How does an antibody hold a surface that mixes charge with grease? This site, on an antibiotic biosynthesis monooxygenase from a candidate division Zixibacteria bacterium, sets glutamates, an arginine and a lysine among nonpolar side chains. A binder must cover the oily parts while finding partners for any charges it takes away from water.

Target sequence: MMIPIIIRHKVNDYTSWKTEFDAFAETRKSSGEKSYRILHPSTDPNDLVLLFEWESTEKAETFLRSPELKAAMERAGVAEEPQVEFFKQVDFGKV

Starting antibody Fv: VH: EVQLQESGPSLVKPSQTLSLTCSVTGDTESVDGLSWIRKFPGNKLEYMGYISDKGLTDYHPSLKSRISITRDTSKNQHYLQLSSVTTEDTATYYCANDLFDYWGEGTLVTVSA VL: DIVLTQSPATLSVTPGDSVSLSCRASQSRSQMLHWYQQKSHESPRLLIKYASELVSGIPSRFSGSGSGTDFTLSINSVETEDFGMYFCQQSRFFTVTFGGGTKLEIK

In silico complex, binder last:
């Protein structure tokens, strides 16, 4: 059962950040990531909202505190601690 | 089930290096990264640092200049070294897993001249 | 740095009383806050994870609530085995902090 997670943070430059995000993909996968979506407000392309599906809350917490993530965020230009919220999915549909 | 057990000297002199071992037994695969925590007299807990399953470390900023956490994956052992100790380092030292749901029994270390 | 401030420092009660212990974070924690019990001569024991999730094997008289900066551990009808220290703990990106603790003692 997958856990939806929303992470929000500002980056210095999206293109540089995305390069590092993509380079970190195997680490995220082995840490429990199942999928992602990357959004930003139309008015600020460096204000990122990441929608993840994660294997479990416990695996997400381990990942989010890891020194590996800290190093990756520094390389990617994430200047401040992200906002993180964990969710339960209550409905889903296609139209 | 996993068991964690601290071991090492119970008495250390000021200015020396405190060295402790955490041994992981039982279901060792349920412990990926390992943390060191200490409890001071007066019941205050302090997170000291962490080593990930890939060997990267994270240290509490107040200890960063004096602490080293290492491991030997072939022995399922993790090691704490704290240099230049003072009487303020007297505490019960614990190891725990990354989520702090498994803790060792703790070992009291007294720093005394 | 994240500071977790627990209050009261000491709470003296009679078995059967219901109590609430407070943990206030200096910055929002979402649900990433956990509660531990430590009895004399024992290691800490996880009671509540992620603010309100009761750990398997922990009695249902324990419950947790709160989000953001204000968190509460509640014990409905304290039993004699409940006396001891209670700590809140957070794992923020790259840091781990414990609260100063609340001592629950018999009146």
């Amino acid at each position: 059962m997958m856990i939806p997670i929303i992470i929000r943070h500002k980056v210095n430059d999206y293109t540089s950040w995305k390069t590092e995000f993509d380079a970190f993909a195997e680490t995220r996968k082995s840490s429990g990531e199942k999928s992602y979506r990357i959004l930003h407000p139309s008015t600020d392309p460096n204000d990122l909202v990441l929608l993840f599906e994660w294997e479990s809350t416990e695996k997400a917490e381990t990942f989010l505190r890891s020194p590996e993530l800290k190093a990756a965020m520094e390389r990617a230009g994430v200047a401040e601690e992200p906002q993180v919220e964990f969710f339960k999915q209550v409905d889903f549909g296609k139209v | 089930e996993v068991q964690l057990q601290e071991s090492g000297p119970s008495l250390v002199k000021p200015s020396q290096t405190l060295s402790l071992t955490c041994s992981v037994t039982g279901d060792t695969e349920s412990v990926d990264g390992l943390s060191w925590i200490r409890k001071f007299p007066g019941n205050k807990l302090e997170y000291m640092g962490y080593i990930s399953d890939k060997g990267l470390t994270d240290y509490h900023p107040s200890l960063k200049s004096r602490i080293s956490i290492t491991r030997d994956t072939s022995k399922n052992q993790h090691y704490l070294q704290l240099s230049s100790v003072t009487t303020e380092d007297t505490a019960t030292y614990y190891c725990a897993n990354d989520l702090f749901d498994y803790w060792g029994e703790g070992t009291l270390v007294t720093v005394s001249a | 740095d994240i500071v977790l401030t627990q209050s009261p420092a000491t709470l003296s009660v009679t078995p059967g009383d219901s109590v609430s212990l407070s943990c206030r974070a200096s910055q929002s924690r979402s649900q990433m806050l956990h509660w531990y019990q430590q009895k004399s001569h024992e290691s800490p024991r996880l009671l509540i994870k992620y603010a309100s999730e009761l750990v398997s094997g922990i009695p249902s008289r324990f419950s947790g609530s709160g989000s953001g900066t204000d968190f509460t551990l509640s014990i409905n009808s304290v039993e004699t085995e409940d006396f001891g220290m209670y700590f809140c703990q957070q794992s923020r990106f790259f840091t781990v902090t414990f609260g100063g603790g609340t001592k629950l003692e018999i009146k």

All structures here are computer models, and binding effects are predicted from them, not measured. Numbering runs sequentially along each chain, not by an antibody scheme. Binder residues are marked heavy or light, and unmarked residues belong to the target. Each round is compared with the template, the best design so far.

Round 1: What does light H34G do?

Prediction: Binding is reduced. Light His34 hydrogen-bonds to Glu61, whereas glycine has no side chain to offer. Contacts around Arg65 also shift, but the likeliest cost is depriving a carboxylate of a partner.

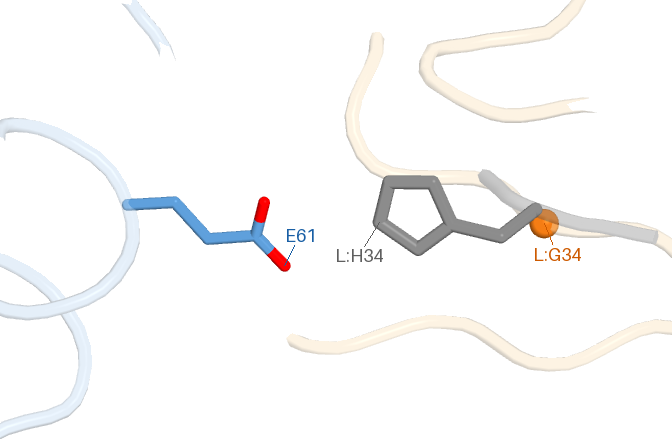
Light H34G beside Glu61, with the old side chain gray, the new one orange and target residues blue. Each close-up shows one of several predicted models, with close polar atoms joined by dashes; the text goes by what most predictions agree on, which may be fewer bonds.

Round 2: How does heavy L56I in CDR-H2 fare?

Prediction: The effect is negative. Leucine and isoleucine both rest against Pro67 and Glu68, so the contacts do not explain the difference. Branching closer to the backbone may fit less comfortably.

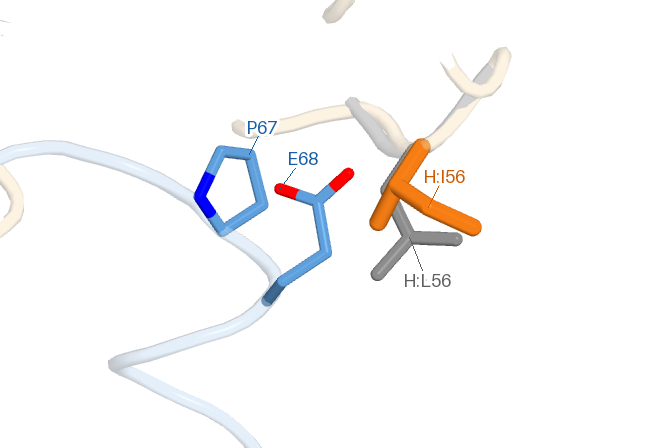
Heavy L56I with Pro67 and Glu68.

Round 3: What follows from heavy Y50W/L56V/F100P with light R29V?

Prediction: A large loss, and the complex cannot be modelled reliably. In the template, heavy Tyr50, Leu56 and Phe100 together cover Arg65, Pro67 and Glu68, while light Arg29 pairs with Glu81. Without a trustworthy structure, no single substitution can be blamed.

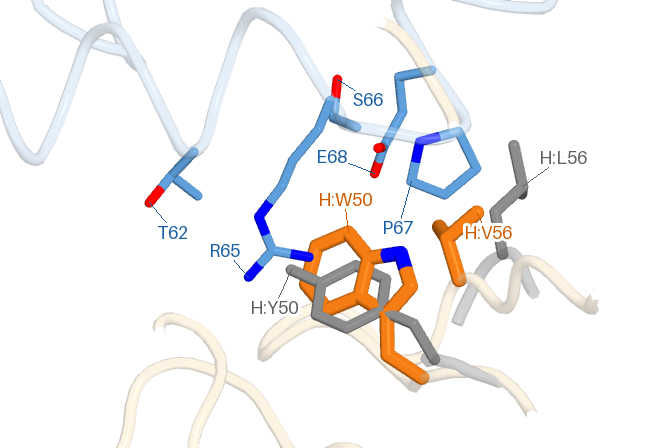
Heavy Y50W/L56V near Arg65, Pro67 and Glu68.

Round 4: What about heavy T57A with light Q31I/M32L/F94W?

Prediction: Binding is improved, and this design becomes the template. Light Trp94 keeps the phenylalanine's contacts with Leu69, Lys70 and Met73, reaches Arg65, and hydrogen-bonds to the backbone of Leu64 and Ser66. Light Leu32 covers Glu61 and Phe86 as methionine did, while heavy Ala57 and light Ile31 contribute little direct contact. Heavy Asp58 gains a salt bridge to Lys70, and light Arg29 loses its own to Glu81. The tryptophan is a plausible contributor, but the credit belongs to the set.

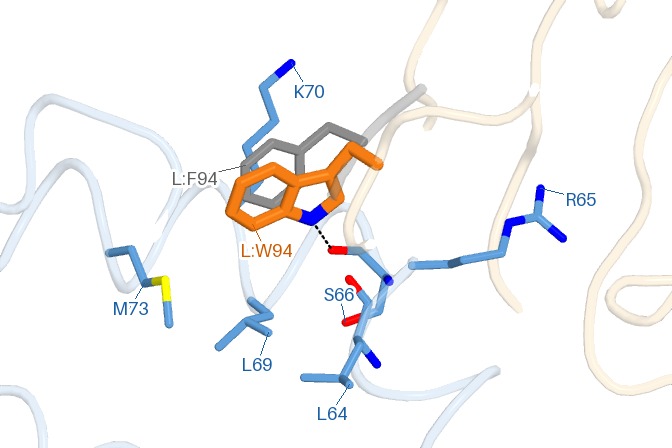
Light F94W with Leu64, Arg65, Ser66, Leu69, Lys70 and Met73.

Round 5: What happens with heavy A57E?

Prediction: The substitution is deleterious. Both residues only graze Pro67, so direct contacts give no explanation. An extra negative charge beside heavy Asp58 may be unwelcome.

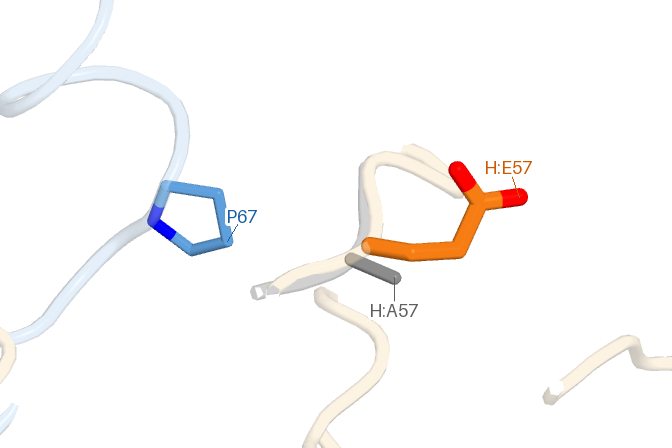
Heavy A57E near Pro67.

Round 6: How does light F93W in CDR-L3 compare?

Prediction: The effect is neutral, so the template stays. Light Phe93 sits against Leu64, Leu69, Pro82 and Val84. Tryptophan also reaches Ile7, Met73 and Glu81 and hydrogen-bonds to the Pro82 backbone. The cost of fitting a larger ring may offset these additions.

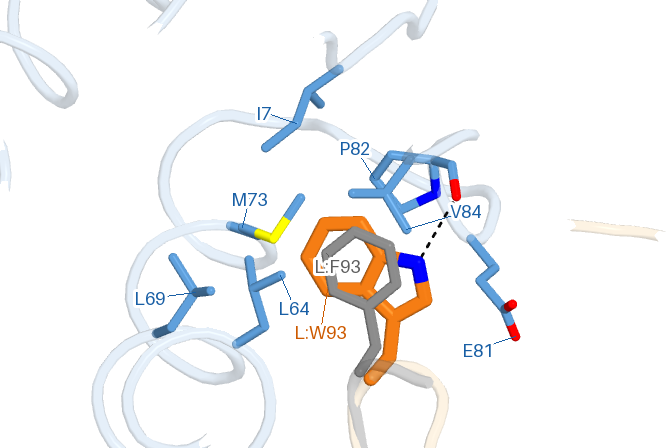
Light F93W among Ile7, Leu64, Leu69, Met73, Pro82 and Val84.

Round 7: What is the effect of light R92H?

Prediction: A gain, carried into the template. The arginine's salt bridge to Glu81 gives way to histidine lying against Gln83, and light Arg29 resumes pairing with Glu81. One arginine may be enough for this carboxylate, leaving light position 92 better used by a compact ring.

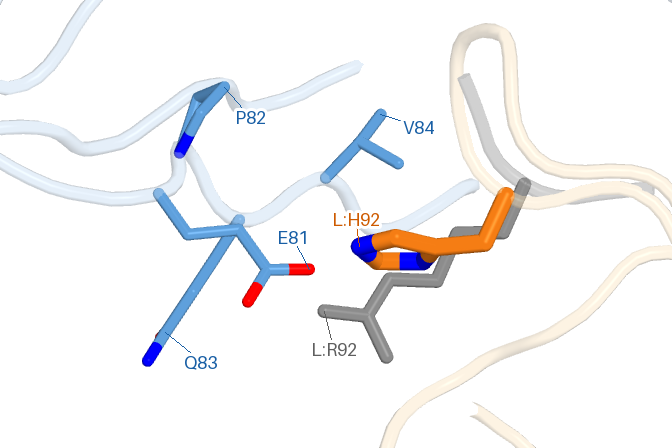
Light R92H with Glu81, Pro82, Gln83 and Val84.

Round 8: What does light A51V in CDR-L2 bring?

Prediction: It boosts binding and joins the template. Neither residue makes lasting contact with the target, but light Ser30 now meets Val84 and Phe86, and light Ile31 meets Phe86, while some other contacts fade. Valine may act indirectly by repositioning the neighboring CDR-L1 loop.

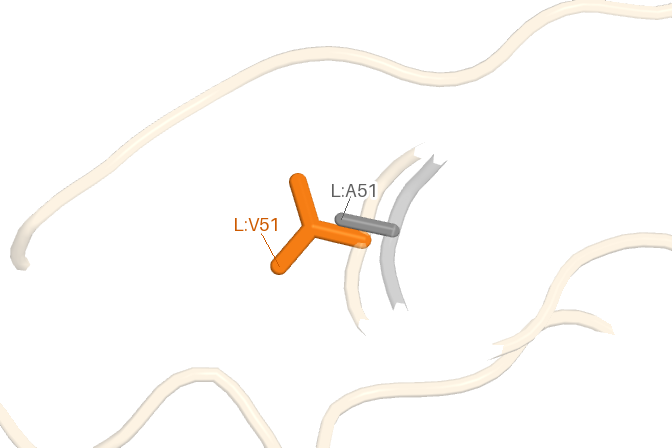
Light A51V, with no target residue close enough to be drawn.

Round 9: How does heavy Y50R/S52N with light K49R/V96I fare?

Prediction: The effect is strongly negative. Heavy Arg50 gives up tyrosine's contact with Pro67 and, although it bonds to the Arg65 backbone, brings positive charge close to that arginine. Heavy Ser35 and Tyr47 lose their hydrogen bonds to Arg65. Heavy Asn52 still bonds to Glu68, and both light substitutions keep their partners. Repulsion is a reasonable suspect, though it is not tested alone.

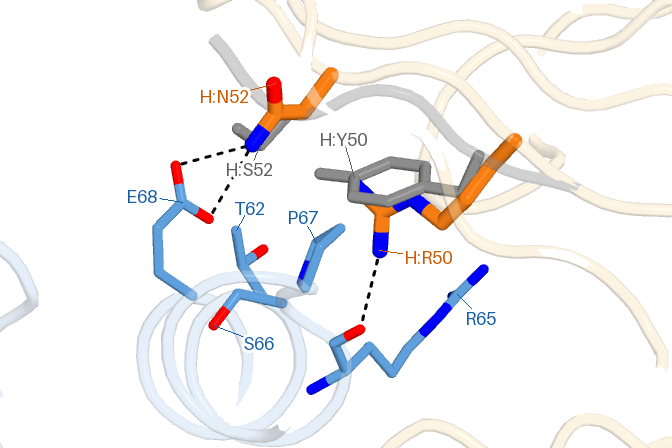
Heavy Y50R/S52N near Arg65, Pro67 and Glu68.

Round 10: What comes of heavy D58G/D98Q with light L32P/F93W?

Prediction: Binding is sharply reduced. Heavy Gly58 forfeits the salt bridge to Lys70, and light Pro32 no longer covers Glu61. Heavy Gln98 still touches Thr62 and Arg65 but removes a negative charge near the arginine, which again loses its bonds from heavy Ser35 and Tyr47. Light F93W was neutral alone on an earlier template, so suspicion falls on the other substitutions.

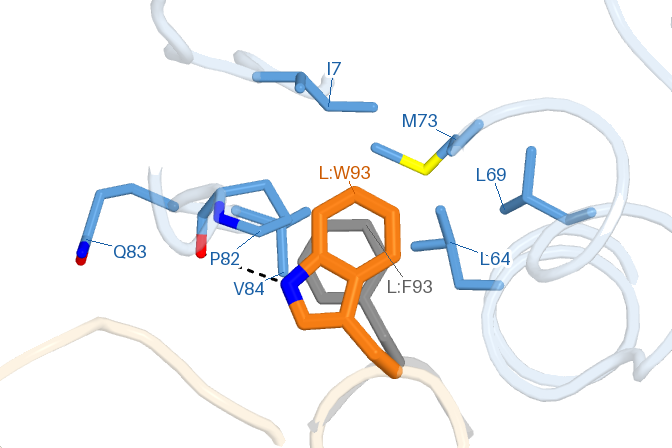
Light F93W, from the combined design, with Ile7, Leu64, Leu69, Met73, Pro82 and Val84.

Round 11: What does light H34Y do?

Prediction: It diminishes binding. Tyrosine only brushes Glu61, where histidine forms a hydrogen bond. Since both tiny glycine and bulky tyrosine lose that bond and fare worse, the position seems to need a donor with the right reach.

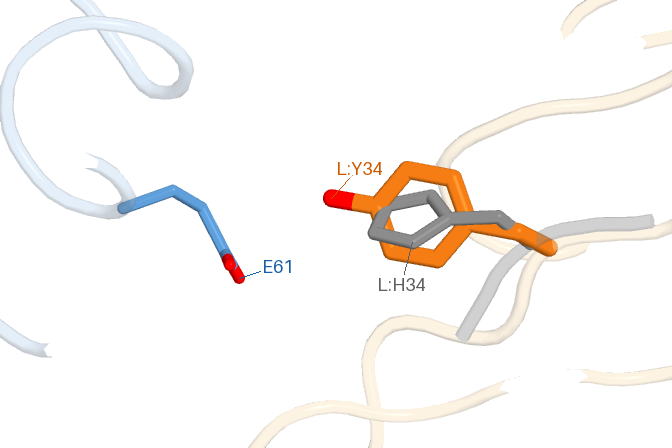
Light H34Y beside Glu61.

Round 12: How does light R29K in CDR-L1 compare?

Prediction: A loss. Lysine preserves the salt bridge to Glu81 but not the hydrogen bond to Gln83, and light Ser30 and Ile31 slip away from Phe86. Arginine's broad guanidinium group can engage neighboring partners at once, which may steady the loop.

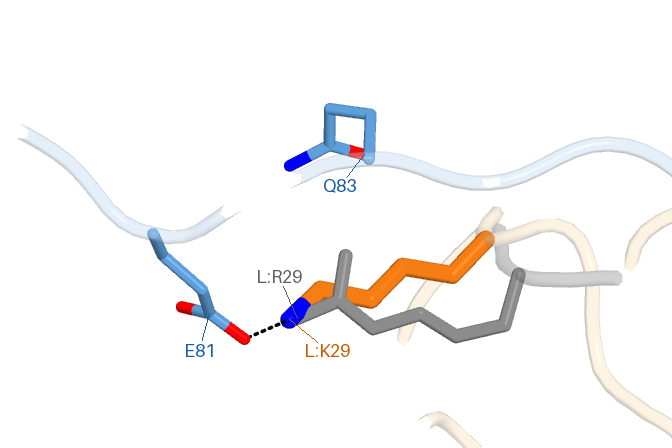
Light R29K with Glu81 and Gln83.

Round 13: What follows from light Y50K?

Prediction: The effect is negative. Light Tyr50 lies against Thr57 and Glu58 and hydrogen-bonds to Glu61. Lysine keeps Thr57 and forms a salt bridge to Glu58, but abandons Glu61. Light Lys49 already pairs with Glu58, so another charge probably adds less than the ring and hydroxyl supplied.

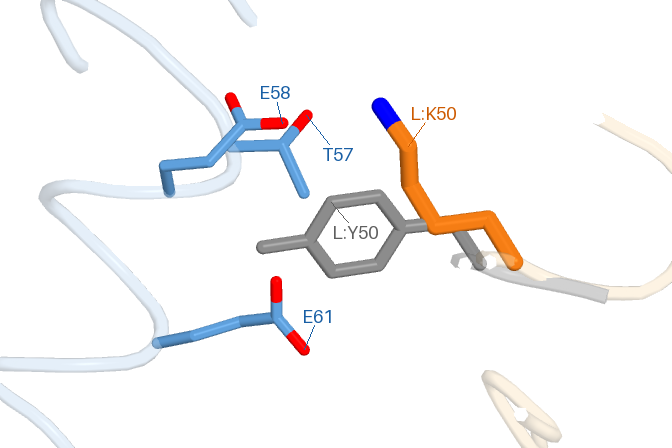
Light Y50K with Thr57, Glu58 and Glu61.

Round 14: What about heavy F100L with light S30N/L32F/H92Y?

Prediction: The combination is strongly deleterious. Heavy Leu100 loses the ring's contact with Arg65. Light Tyr92 keeps a bond to the Pro82 backbone but drops histidine's contacts with Glu81 and Gln83, and light Asn30 leaves Phe86. Light Phe32 additionally reaches Thr57 and Leu64, yet the set still loses, and the blame cannot be divided.

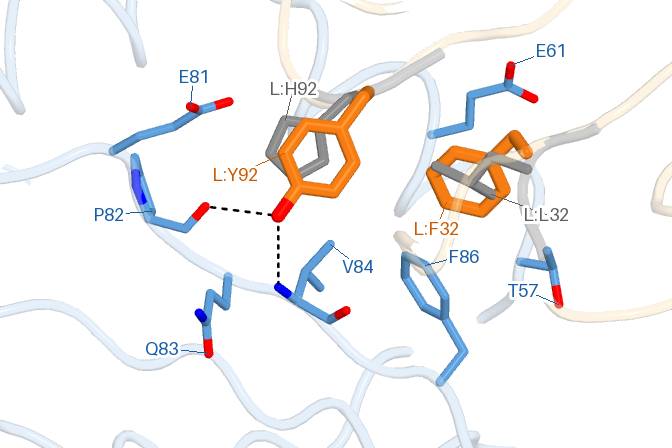
Light L32F/H92Y with Thr57, Glu61, Glu81, Pro82, Gln83, Val84 and Phe86.

Round 15: What is the effect of light F93Y?

Prediction: A large loss. Tyrosine retains Pro82 and Val84 but loses Ile7, Leu64, Leu69 and Gln83, and the salt bridge from light Arg29 to Glu81 disappears. Size alone is an unlikely cause, since tryptophan is tolerated. More probably, the hydroxyl at the ring's tip is costly to bury in this oily pocket.

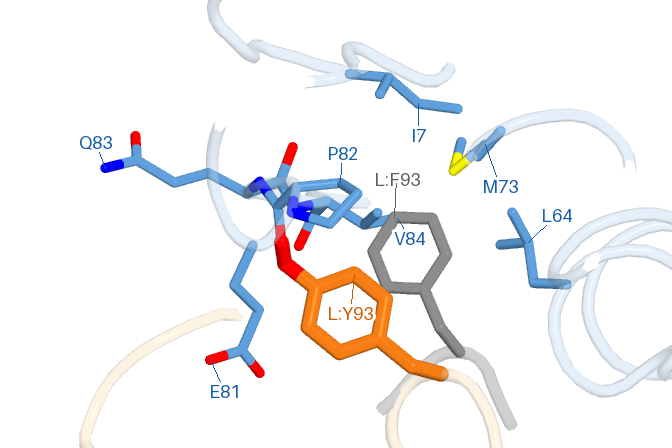
Light F93Y among Ile7, Leu64, Met73, Pro82, Gln83 and Val84.

Round 16: How does heavy S35P/F100M with light R29K/F93M fare?

Prediction: Binding is reduced. Heavy Pro35 cannot make serine's hydrogen bond to Arg65, and heavy Met100 scarcely reaches that arginine. Light Met93 stays in the pocket, gaining Met73 but losing Ile7, Leu69 and Gln83. Light Lys29 again misses Gln83, and since it is deleterious alone, the share of the other substitutions is unclear.

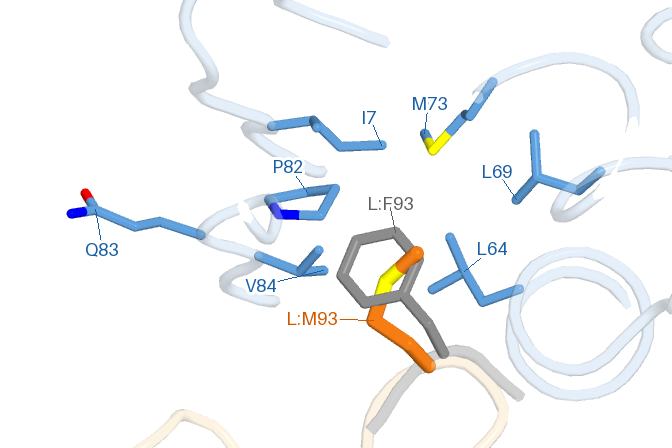
Light F93M with Ile7, Leu64, Leu69, Met73, Pro82 and Val84.

The best design is the template from round 8, carrying heavy T57A and light Q31I/M32L/A51V/R92H/F94W. Its interface is modelled with confidence, and its predicted binding is greatly improved over the start.

Final sequence: VH: EVQLQESGPSLVKPSQTLSLTCSVTGDTESVDGLSWIRKFPGNKLEYMGYISDKGLADYHPSLKSRISITRDTSKNQHYLQLSSVTTEDTATYYCANDLFDYWGEGTLVTVSA VL: DIVLTQSPATLSVTPGDSVSLSCRASQSRSILLHWYQQKSHESPRLLIKYVSELVSGIPSRFSGSGSGTDFTLSINSVETEDFGMYFCQQSHFWTVTFGGGTKLEIK

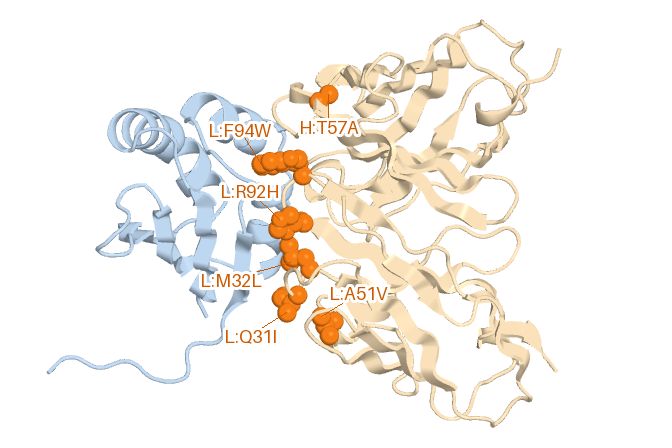
The final complex, with the target pale blue, the binder pale orange and side chains that differ from the start as orange spheres.

What does this target want? The predictions favor aromatic cover for its nonpolar patch: phenylalanine or tryptophan at light 93, against Leu64, Leu69, Pro82 and Val84, and tryptophan at light 94, though that substitution is tested only in company. They favor well-placed hydrogen bonds to Glu61 from light His34 and Tyr50, and light Arg29 with His92 at Glu81 and Gln83. Leucine suits heavy 56 over Pro67, and valine at light 51 helps without touching the target.

With less certainty, because the evidence comes from combined substitutions, they favor keeping heavy Ser35, Tyr47, Asp98 and Phe100 around Arg65, and heavy Asp58 opposite Lys70. They disfavor tyrosine at light 93, lysine at light 29 or 50, glutamate at heavy 57 and, probably, positive charge beside Arg65. Throughout, a side chain's fit appears to matter more than simply adding contacts or salt bridges.